The target is cytochrome C biogenesis protein from Bacillota: MTIQYLKLEIFIPTTHFRILQKALQSVDAGHIGNYDSCLSYSPVKGTWRPLEGTTPYIGKKNEISEEEEYKVEVTIKKENLEKTMAAVKEIHPYEEPVINIIPLYAAGI

The starting antibody Fv, numbered sequentially along each chain: VH: QVQLQQWGAGLLKPSETLSLTCAVYGGSFRKANLSWIRQPPGKGLEWIGEIAAPGYTNYNPSLKSRVTMSVDTSKNQFSLKVSSVTAADTAVYFCARIRYGRELSAVWGKGTTVTVSS VL: QSVLTQPPSASGTPGQRVSISCSGSSSNIGDSSVWWYQQLPGTAPKLLIFNNNHRPSGVPDRFSGSKSGTSASLAISGLRSEDEADYYCAARDDSSNSQVFGTGTKVTVL

Folding the sequences together gives this model.
Amino acid sequence: MTIQYLKLEIFIPTTHFRILQKALQSVDAGHIGNYDSCLSYSPVKGTWRPLEGTTPYIGKKNEISEEEEYKVEVTIKKENLEKTMAAVKEIHPYEEPVINIIPLYAAGI
Amino acid sequence: QVQLQQWGAGLLKPSETLSLTCAVYGGSFRKANLSWIRQPPGKGLEWIGEIAAPGYTNYNPSLKSRVTMSVDTSKNQFSLKVSSVTAADTAVYFCARIRYGRELSAVWGKGTTVTVSS
Amino acid sequence: QSVLTQPPSASGTPGQRVSISCSGSSSNIGDSSVWWYQQLPGTAPKLLIFNNNHRPSGVPDRFSGSKSGTSASLAISGLRSEDEADYYCAARDDSSNSQVFGTGTKVTVL
Repeated sequence: MTIQYLKLEIFIPTTHFRILQKALQSVDAGHIGNYDSCLSYSPVKGTWRPLEGTTPYIGKKNEISEEEEYKVEVTIKKENLEKTMAAVKEIHPYEEPVINIIPLYAAGI
Repeated sequence: QVQLQQWGAGLLKPSETLSLTCAVYGGSFRKANLSWIRQPPGKGLEWIGEIAAPGYTNYNPSLKSRVTMSVDTSKNQFSLKVSSVTAADTAVYFCARIRYGRELSAVWGKGTTVTVSS
Repeated sequence: QSVLTQPPSASGTPGQRVSISCSGSSSNIGDSSVWWYQQLPGTAPKLLIFNNNHRPSGVPDRFSGSKSGTSASLAISGLRSEDEADYYCAARDDSSNSQVFGTGTKVTVL
């Protein structure tokens, strides 16, 4: 099976949607036919629990915290994965962001 | 814990360029939103602009033609320039470092008083 | 430039509840979260409330925030003399891609 396209799912605080959009545009992510900058995004709630050894600015140790995020979905060409990941990680506010890389059987059908 | 240290010239003549620098200690520089805010004597806060890695900027539309912000990632510093100053630019200038989401924090510098002579 | 509208002053006696309104638009408070800052005399602002109604560690629970539509509110219950300060709301404005502050409210403890 030859994979030509990937879907990225990028979880990011809502404050960073516009900078993420610019970063994705800079590497031509979301280019489909005669259109570029094709993104889908959904409001989601992200959760985490600060563990012992942390001094959380928000939330409390050992309690689940919750924040508003976007789940941003974009189709990219497989050969563009490395530069797209670099561009997204550059602007992402987290040191270890949640970015899912999903091989696509086909795009655009 | 994150600390900010800011410096720059405090007394300017009209038409000169204001130049301020802010250094970030004890926290991520590249993952932060780095801002400048000013407060004229006896007045409220006015957002000047922000910069984020790798150099994305957003400026207050009323100041945009005169404002330039930059970063020096090797020194963990960011800077503000305001050209063609007038007495209206007299204010306390604050730098701020903001993180969003689960790493949320907001730390402000102590402020630098800038006076533009009349 | 967009600005968020606050009353210029508010006052109460110790132990009372004081509320500060913050009025904006669909492009700022309507679409983004509201933050509140406390500024004690001669100092830099300090974050008091983030994401409409959350407190950073160390901020007493007598401070609370809310948002409805294009307006937000900060409430101070059990007012204390150390609460005498200027208070600013803040939000992102999507139409100008910028941060906007409220006009500021001076809280006086009588």

All structures and outcomes here are computed predictions, and none rests on a measured affinity.

What happens with heavy-chain Ala53 to Met and Tyr56 to Asp? Ala53 grazes target Ile19, Glu90 and Ile91, while Tyr56 rests against Ile19, Lys22 and Ile91. The pair is predicted to be harmful, and the parent stays. The candidate has no reliable placement on the target. Methionine may crowd a tight space, or aspartate may suit the nonpolar isoleucines poorly.

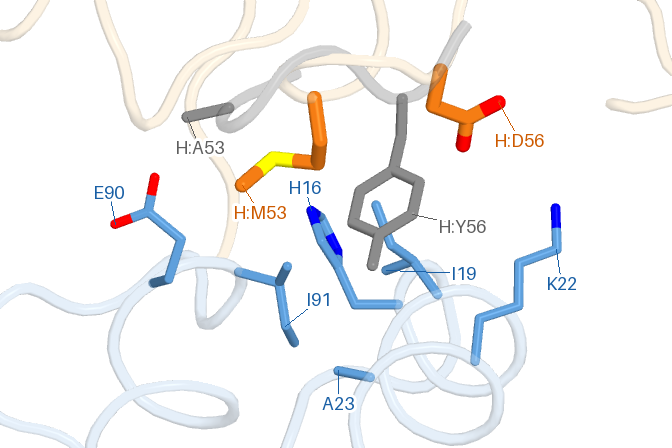
Heavy-chain Ala53 to Met and Tyr56 to Asp, with old side chains gray, new ones orange, and target residues including Ile19, Lys22 and Ile91 blue. The close-ups each come from a single predicted structure, whose polar contacts are dashed; the description keeps to bonds found in a majority of the models.

How does heavy-chain Arg30 to Thr fare alongside light-chain Asn51 to Asp? Arg30 only brushes target Glu90, and Asn51 hydrogen-bonds to target Glu67. The result is a large predicted loss, with no dependable pose. Aspartate would replace a hydrogen-bond donor with a negative charge facing Glu67, a plausible cause, though the changes are not tested separately.

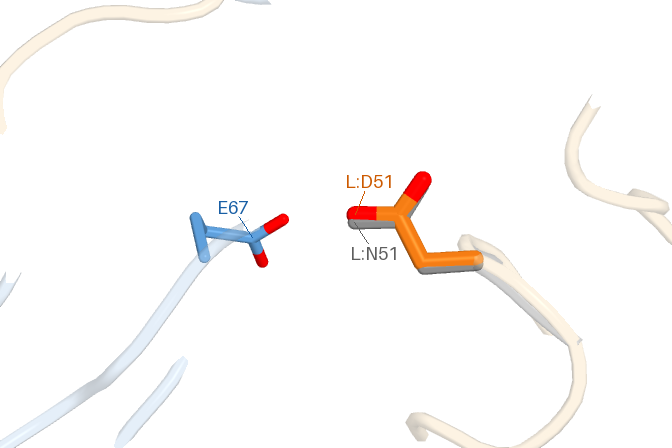
Light-chain Asn51 to Asp beside target Glu67, with the candidate overlaid on the parent's pose.

What about heavy-chain Pro54 to Asp alone? The proline lies against target Glu90. This change is expected to hurt badly, and the binding position becomes uncertain. Repulsion from Glu90 is a likely reason, and the loop may also miss proline's rigidity.

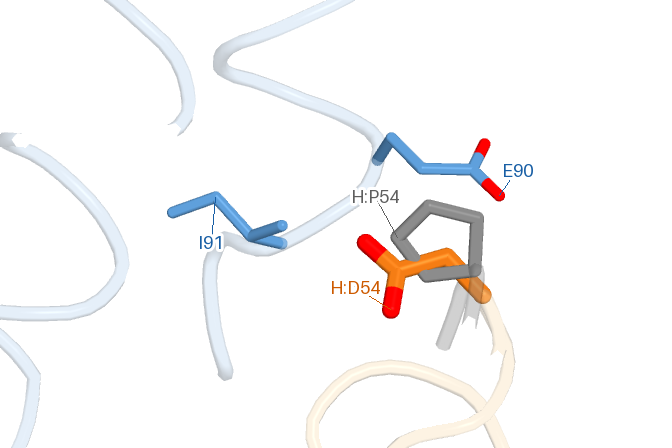
Heavy-chain Pro54 to Asp near target Glu90 and Ile91, shown in the parent's pose.

What follows from heavy-chain Arg102 to Asn and Ser105 to Arg? Arg102 contacts target Trp48 and Tyr94 and hydrogen-bonds with Tyr94 and the Glu96 backbone; Ser105 touches target Tyr57. The pair is predicted to be harmless but no advance, so it is not kept. In a shifted pose, Asn102 meets target Pro56 and Arg105 finds no lasting partner. New contacts from heavy-chain Asn33 to target Thr15 and Ile19 may offset those lost.

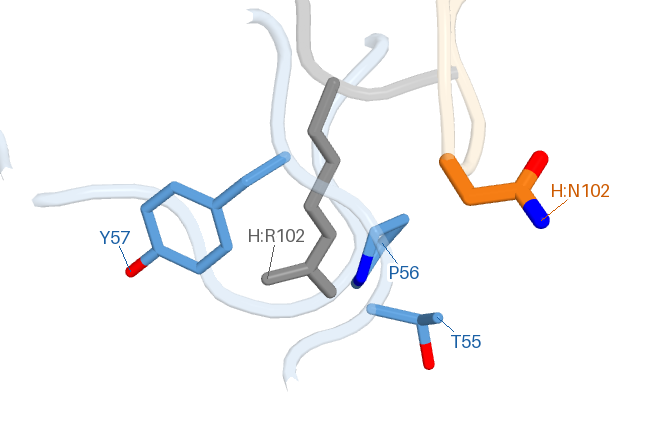
Heavy-chain Arg102 to Asn near target Pro56 and Tyr57, with the parent overlaid on the new pose.

What is the effect of heavy-chain Lys31 to Asn with light-chain Asn97 to Asp? Lys31 hydrogen-bonds to the backbone of target Lys89 and His92 and lies along Pro93, Tyr94 and Glu95. Asn97 touches target Arg18. The modelled interface deteriorates sharply, leaving no trustworthy pose. Asparagine probably lacks the reach and charge that let lysine engage those backbone carbonyls, although this pair cannot assign the blame.

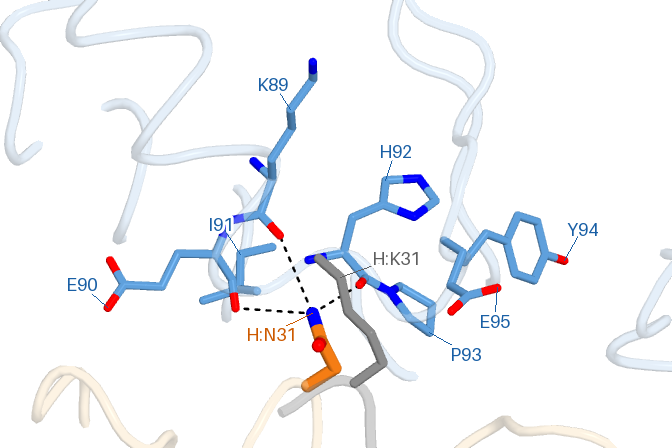
Heavy-chain Lys31 to Asn beside the target stretch from Lys89 through Glu95.

And if light-chain Asn97 to Asp comes with light-chain Arg92 to His? Asn97 rests on target Arg18, while Arg92 has no consistent target contact. This is a predicted gain, and the candidate becomes the parent. The binder repositions, and both new residues lie against Arg18, His92 with a hydrogen bond and Asp97 with a salt bridge. A less positive loop may suit that arginine, but neither change can take the credit alone.

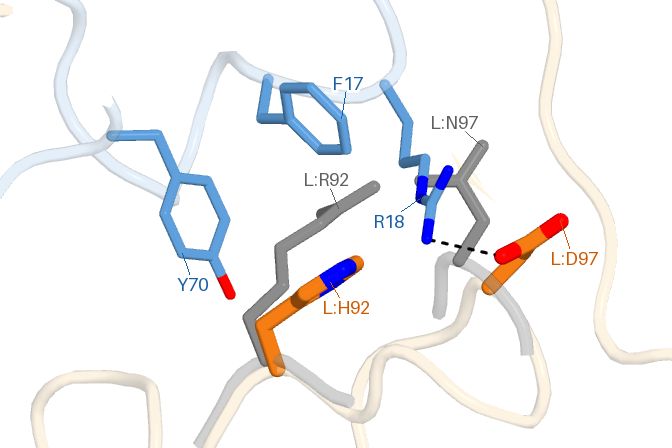
Light-chain Arg92 to His and Asn97 to Asp near target Phe17, Arg18 and Tyr70, with the previous parent overlaid on the new pose.

What do heavy-chain Lys31 to His and Ala32 to Ser do? Lys31 now hydrogen-bonds with target His16 and the backbone of Lys89, His92 and Tyr94, while Ala32 skims target His16 and Ile19. The candidate is far inferior by the score and cannot be placed with confidence. Histidine, like asparagine, may be unable to match lysine's long, charged reach, though the serine could contribute too.

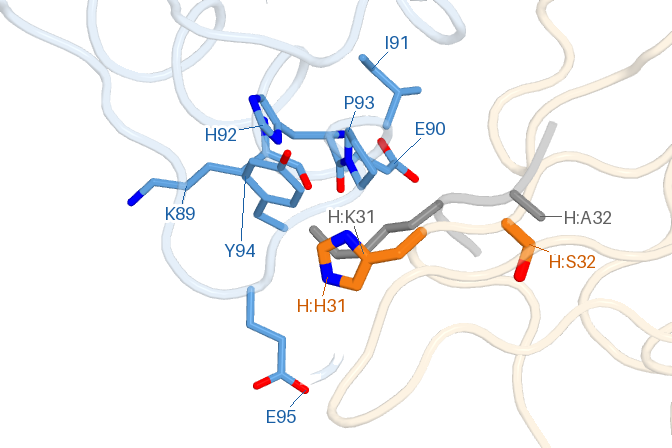
Heavy-chain Lys31 to His and Ala32 to Ser, with target Lys89 through Glu95.

How do heavy-chain Tyr56 to Gln and light-chain His92 to Ile compare with the parent? Tyr56 covers target Lys22, Ala23, Ser26 and Ile91 and hydrogen-bonds to Ser26; His92 bonds to target Arg18. Together the changes are predicted to be very harmful, and no clear pose emerges. Glutamine lacks the broad ring and isoleucine's side chain cannot hydrogen-bond, so either could be responsible.

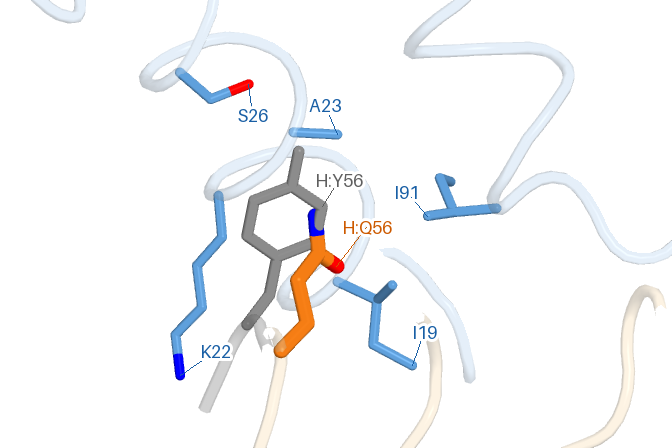
Heavy-chain Tyr56 to Gln among target Lys22, Ala23, Ser26 and Ile91.

What comes of heavy-chain Ile98 to Ala? The isoleucine sits against target Thr15. A large predicted loss follows, with no settled binding position. Alanine probably leaves a gap beside Thr15 or gives the binder's own loop less support.

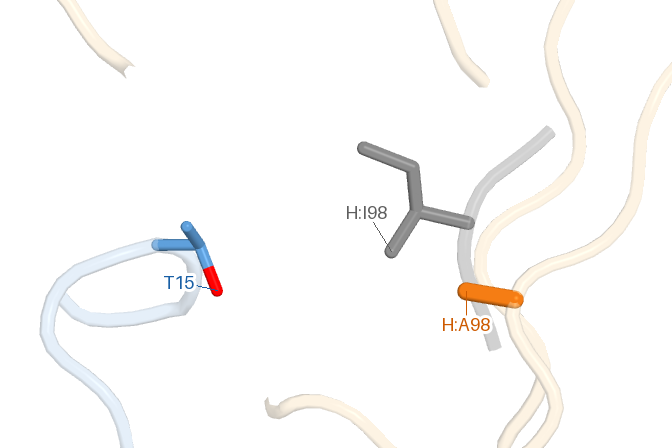
Heavy-chain Ile98 to Ala beside target Thr15.

What about heavy-chain Thr57 to Asp with light-chain Ser33 to His? The Thr57 backbone hydrogen-bonds to target Lys22, and Ser33 bonds to target Glu68. The candidate is inferior by the score and is set aside. Yet Asp57 adds a salt bridge to Lys22, and His33 touches Glu68 and bonds to the backbone of target Glu68 and Glu69. These contacts look favorable and do not explain the result.

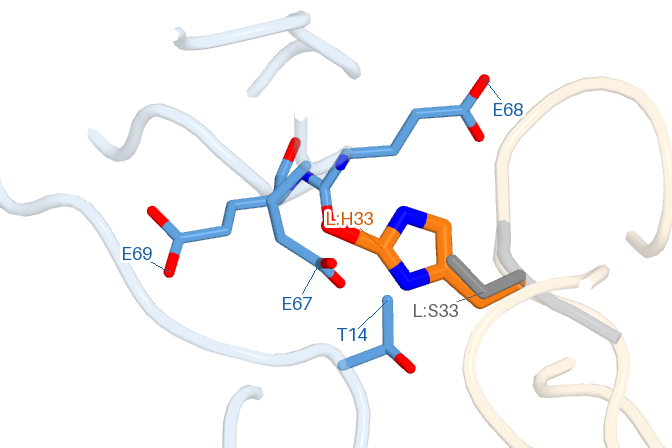
Light-chain Ser33 to His near target Thr14, Glu67, Glu68 and Glu69.

How does heavy-chain Tyr56 to Thr fare by itself? The ring spans target Lys22, Ala23, Ser26 and Ile91. The change is expected to hurt greatly, and the pose is left unresolved. With no second change involved, the loss belongs to this position: threonine is probably too short to cover that helical surface.

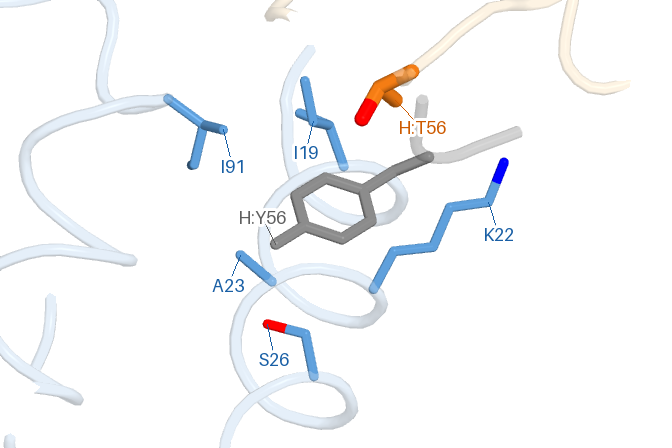
Heavy-chain Tyr56 to Thr facing target Ile19, Lys22, Ala23, Ser26 and Ile91.

What happens with heavy-chain Ile98 to Leu and light-chain Ser33 to Asp? Ile98 contacts target Thr15, and Ser33 hydrogen-bonds to target Glu68. The modelled interface deteriorates, so the parent stays. The pose moves, Leu98 loses steady contact, and Asp33 brings its negative charge close to Glu68. Both the altered side-chain shape and the repulsion may contribute.

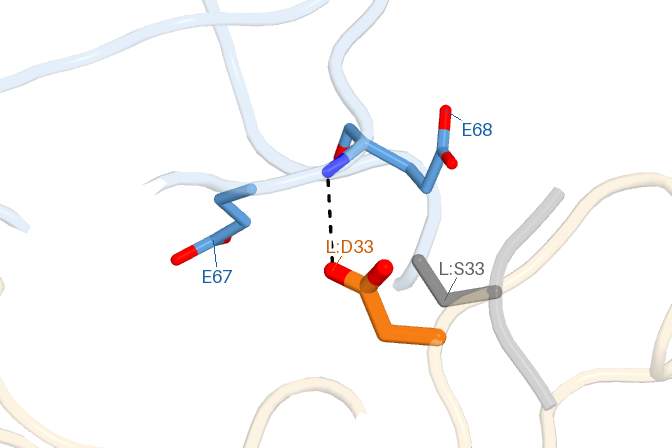
Light-chain Ser33 to Asp beside target Glu67 and Glu68.

What does light-chain Asp31 to Ile do? The aspartate leans on target Pro43. The change is predicted to be helpful and is carried forward. Ile31 makes only glancing contact with target Thr14, Glu68 and Tyr70, while light-chain Ser32 gains a hydrogen bond to Thr14 and heavy-chain Tyr56 regains target Ile19. Removing an acid near Glu68 may matter more than isoleucine's own packing.

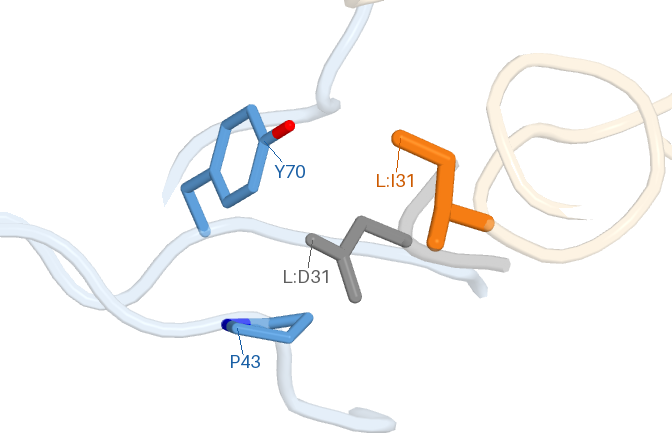
Light-chain Asp31 to Ile with target Pro43 and Tyr70.

What follows from light-chain Asp97 to Asn, a return to the starting residue? Asp97 lies against target Arg18 and forms a salt bridge with it. The candidate is superior by the score and becomes the parent. Asn97 still touches Arg18 without the bridge, and in the shifted pose heavy-chain Lys31 gains contact with target Pro93. The contacts offer no clear explanation, but that bridge appears dispensable here.

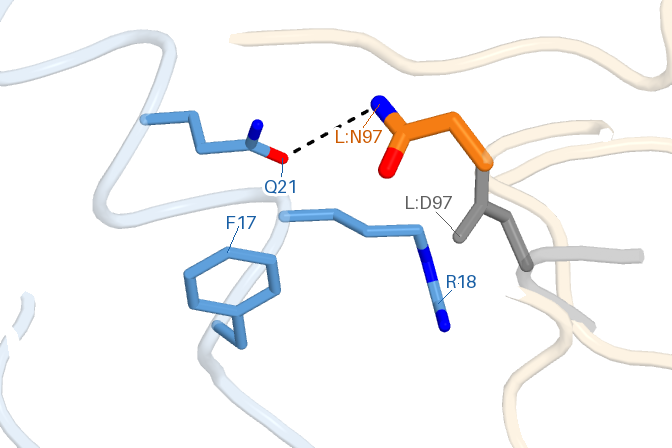
Light-chain Asp97 to Asn near target Phe17, Arg18 and Gln21.

How about heavy-chain Gly55 to Arg with light-chain Asn97 to Glu? Gly55 has no regular partner on the target, and Asn97 touches target Arg18. The pair is expected to help, and both changes are kept. Arg55 forms a salt bridge with target Glu90, while Glu97 stays against Arg18 and reaches target Lys22 for another. Matching charges on long side chains probably explain the gain, though each change's share is unknown.

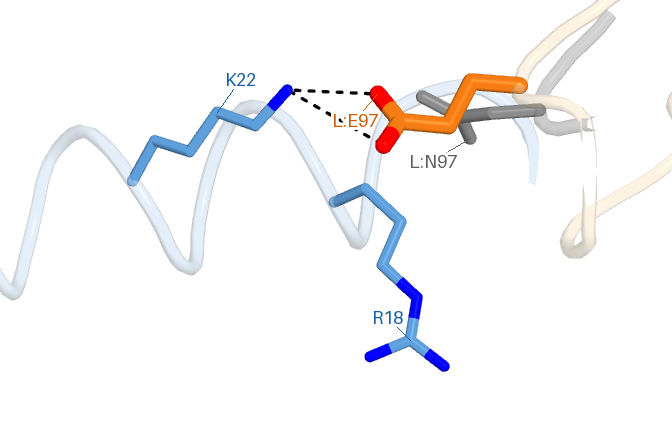
Light-chain Asn97 to Glu near target Arg18 and Lys22, with the previous parent overlaid on the new pose.

What is the effect of heavy-chain Tyr56 to Phe and light-chain Ser33 to Gly? Tyr56 rests on target Ile19, Lys22 and Ile91; Ser33 hydrogen-bonds to target Glu67 and the Glu68 backbone. The predicted loss is large, and neither change is kept. As the pose shifts, Phe56 retains the ring's contacts and adds target Ala23, but Gly33 loses its hold. This suggests the serine matters, without excluding a role for tyrosine's hydroxyl.

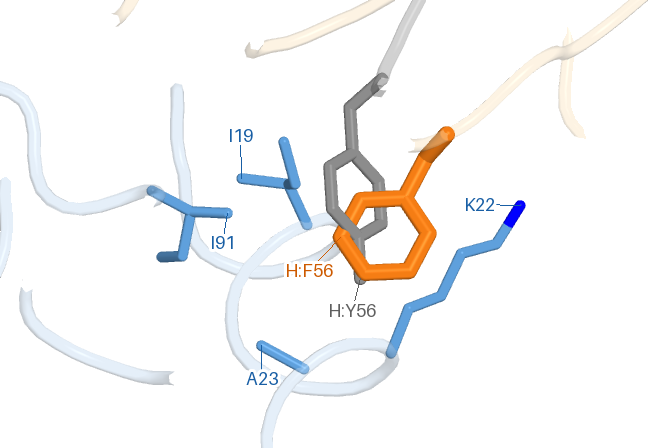
Heavy-chain Tyr56 to Phe among target Ile19, Lys22, Ala23 and Ile91.

What do heavy-chain Ala53 to Tyr and Ala106 to Trp bring? Ala53 nestles against target Ile91, and Ala106 just reaches target Ile58. The modelled interface deteriorates severely, so the parent stays. Tyr53 only grazes target Glu90, Trp106 does no more at Ile58, and heavy-chain Arg102 loses a salt bridge to target Glu96. The bulky rings may disturb their loops without adding useful packing.

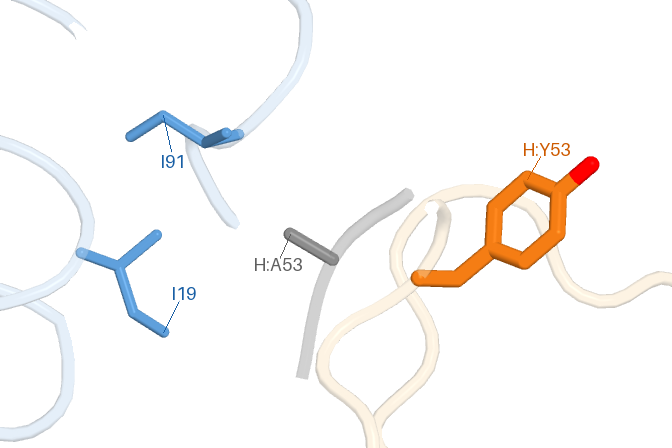
Heavy-chain Ala53 to Tyr near target Ile19 and Ile91.

Which design leads overall? It carries heavy-chain Gly55 to Arg and light-chain Asp31 to Ile, Arg92 to His and Asn97 to Glu. It is far superior to the start by the score, and its interface is predicted with confidence.

Its sequence is: VH: QVQLQQWGAGLLKPSETLSLTCAVYGGSFRKANLSWIRQPPGKGLEWIGEIAAPRYTNYNPSLKSRVTMSVDTSKNQFSLKVSSVTAADTAVYFCARIRYGRELSAVWGKGTTVTVSS VL: QSVLTQPPSASGTPGQRVSISCSGSSSNIGISSVWWYQQLPGTAPKLLIFNNNHRPSGVPDRFSGSKSGTSASLAISGLRSEDEADYYCAAHDDSSESQVFGTGTKVTVL

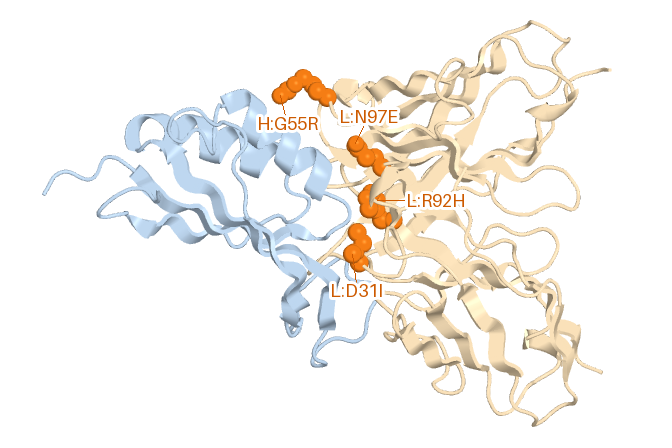
The whole final complex, with the target pale blue, the binder pale orange, and side chains that differ from the start as orange spheres.

What does this target want from a binder? On the heavy chain, the predictions favor Tyr56 spread over target Ile19, Lys22 and Ile91, Pro54 against target Glu90, and isoleucine at 98; single changes support keeping each. Paired changes suggest keeping a long, positive Lys31 for the backbone of target Lys89 and His92, a small residue at 53, and Arg55 opposite target Glu90.

On the light chain, they favor isoleucine over aspartate at 31 and, on paired evidence, neutral hydrogen-bond donors Ser33 and Asn51 facing target Glu67 and Glu68. His92 and Glu97 suit the region around target Thr15, Arg18 and Lys22.

The predictions argue against placing acids beside target Glu67, Glu68 or Glu90, shrinking heavy-chain Tyr56 or Ile98, and enlarging heavy-chain Ala53 and Ala106 together. An added salt bridge does not guarantee a predicted gain, so each has to be judged with the rest of the interface.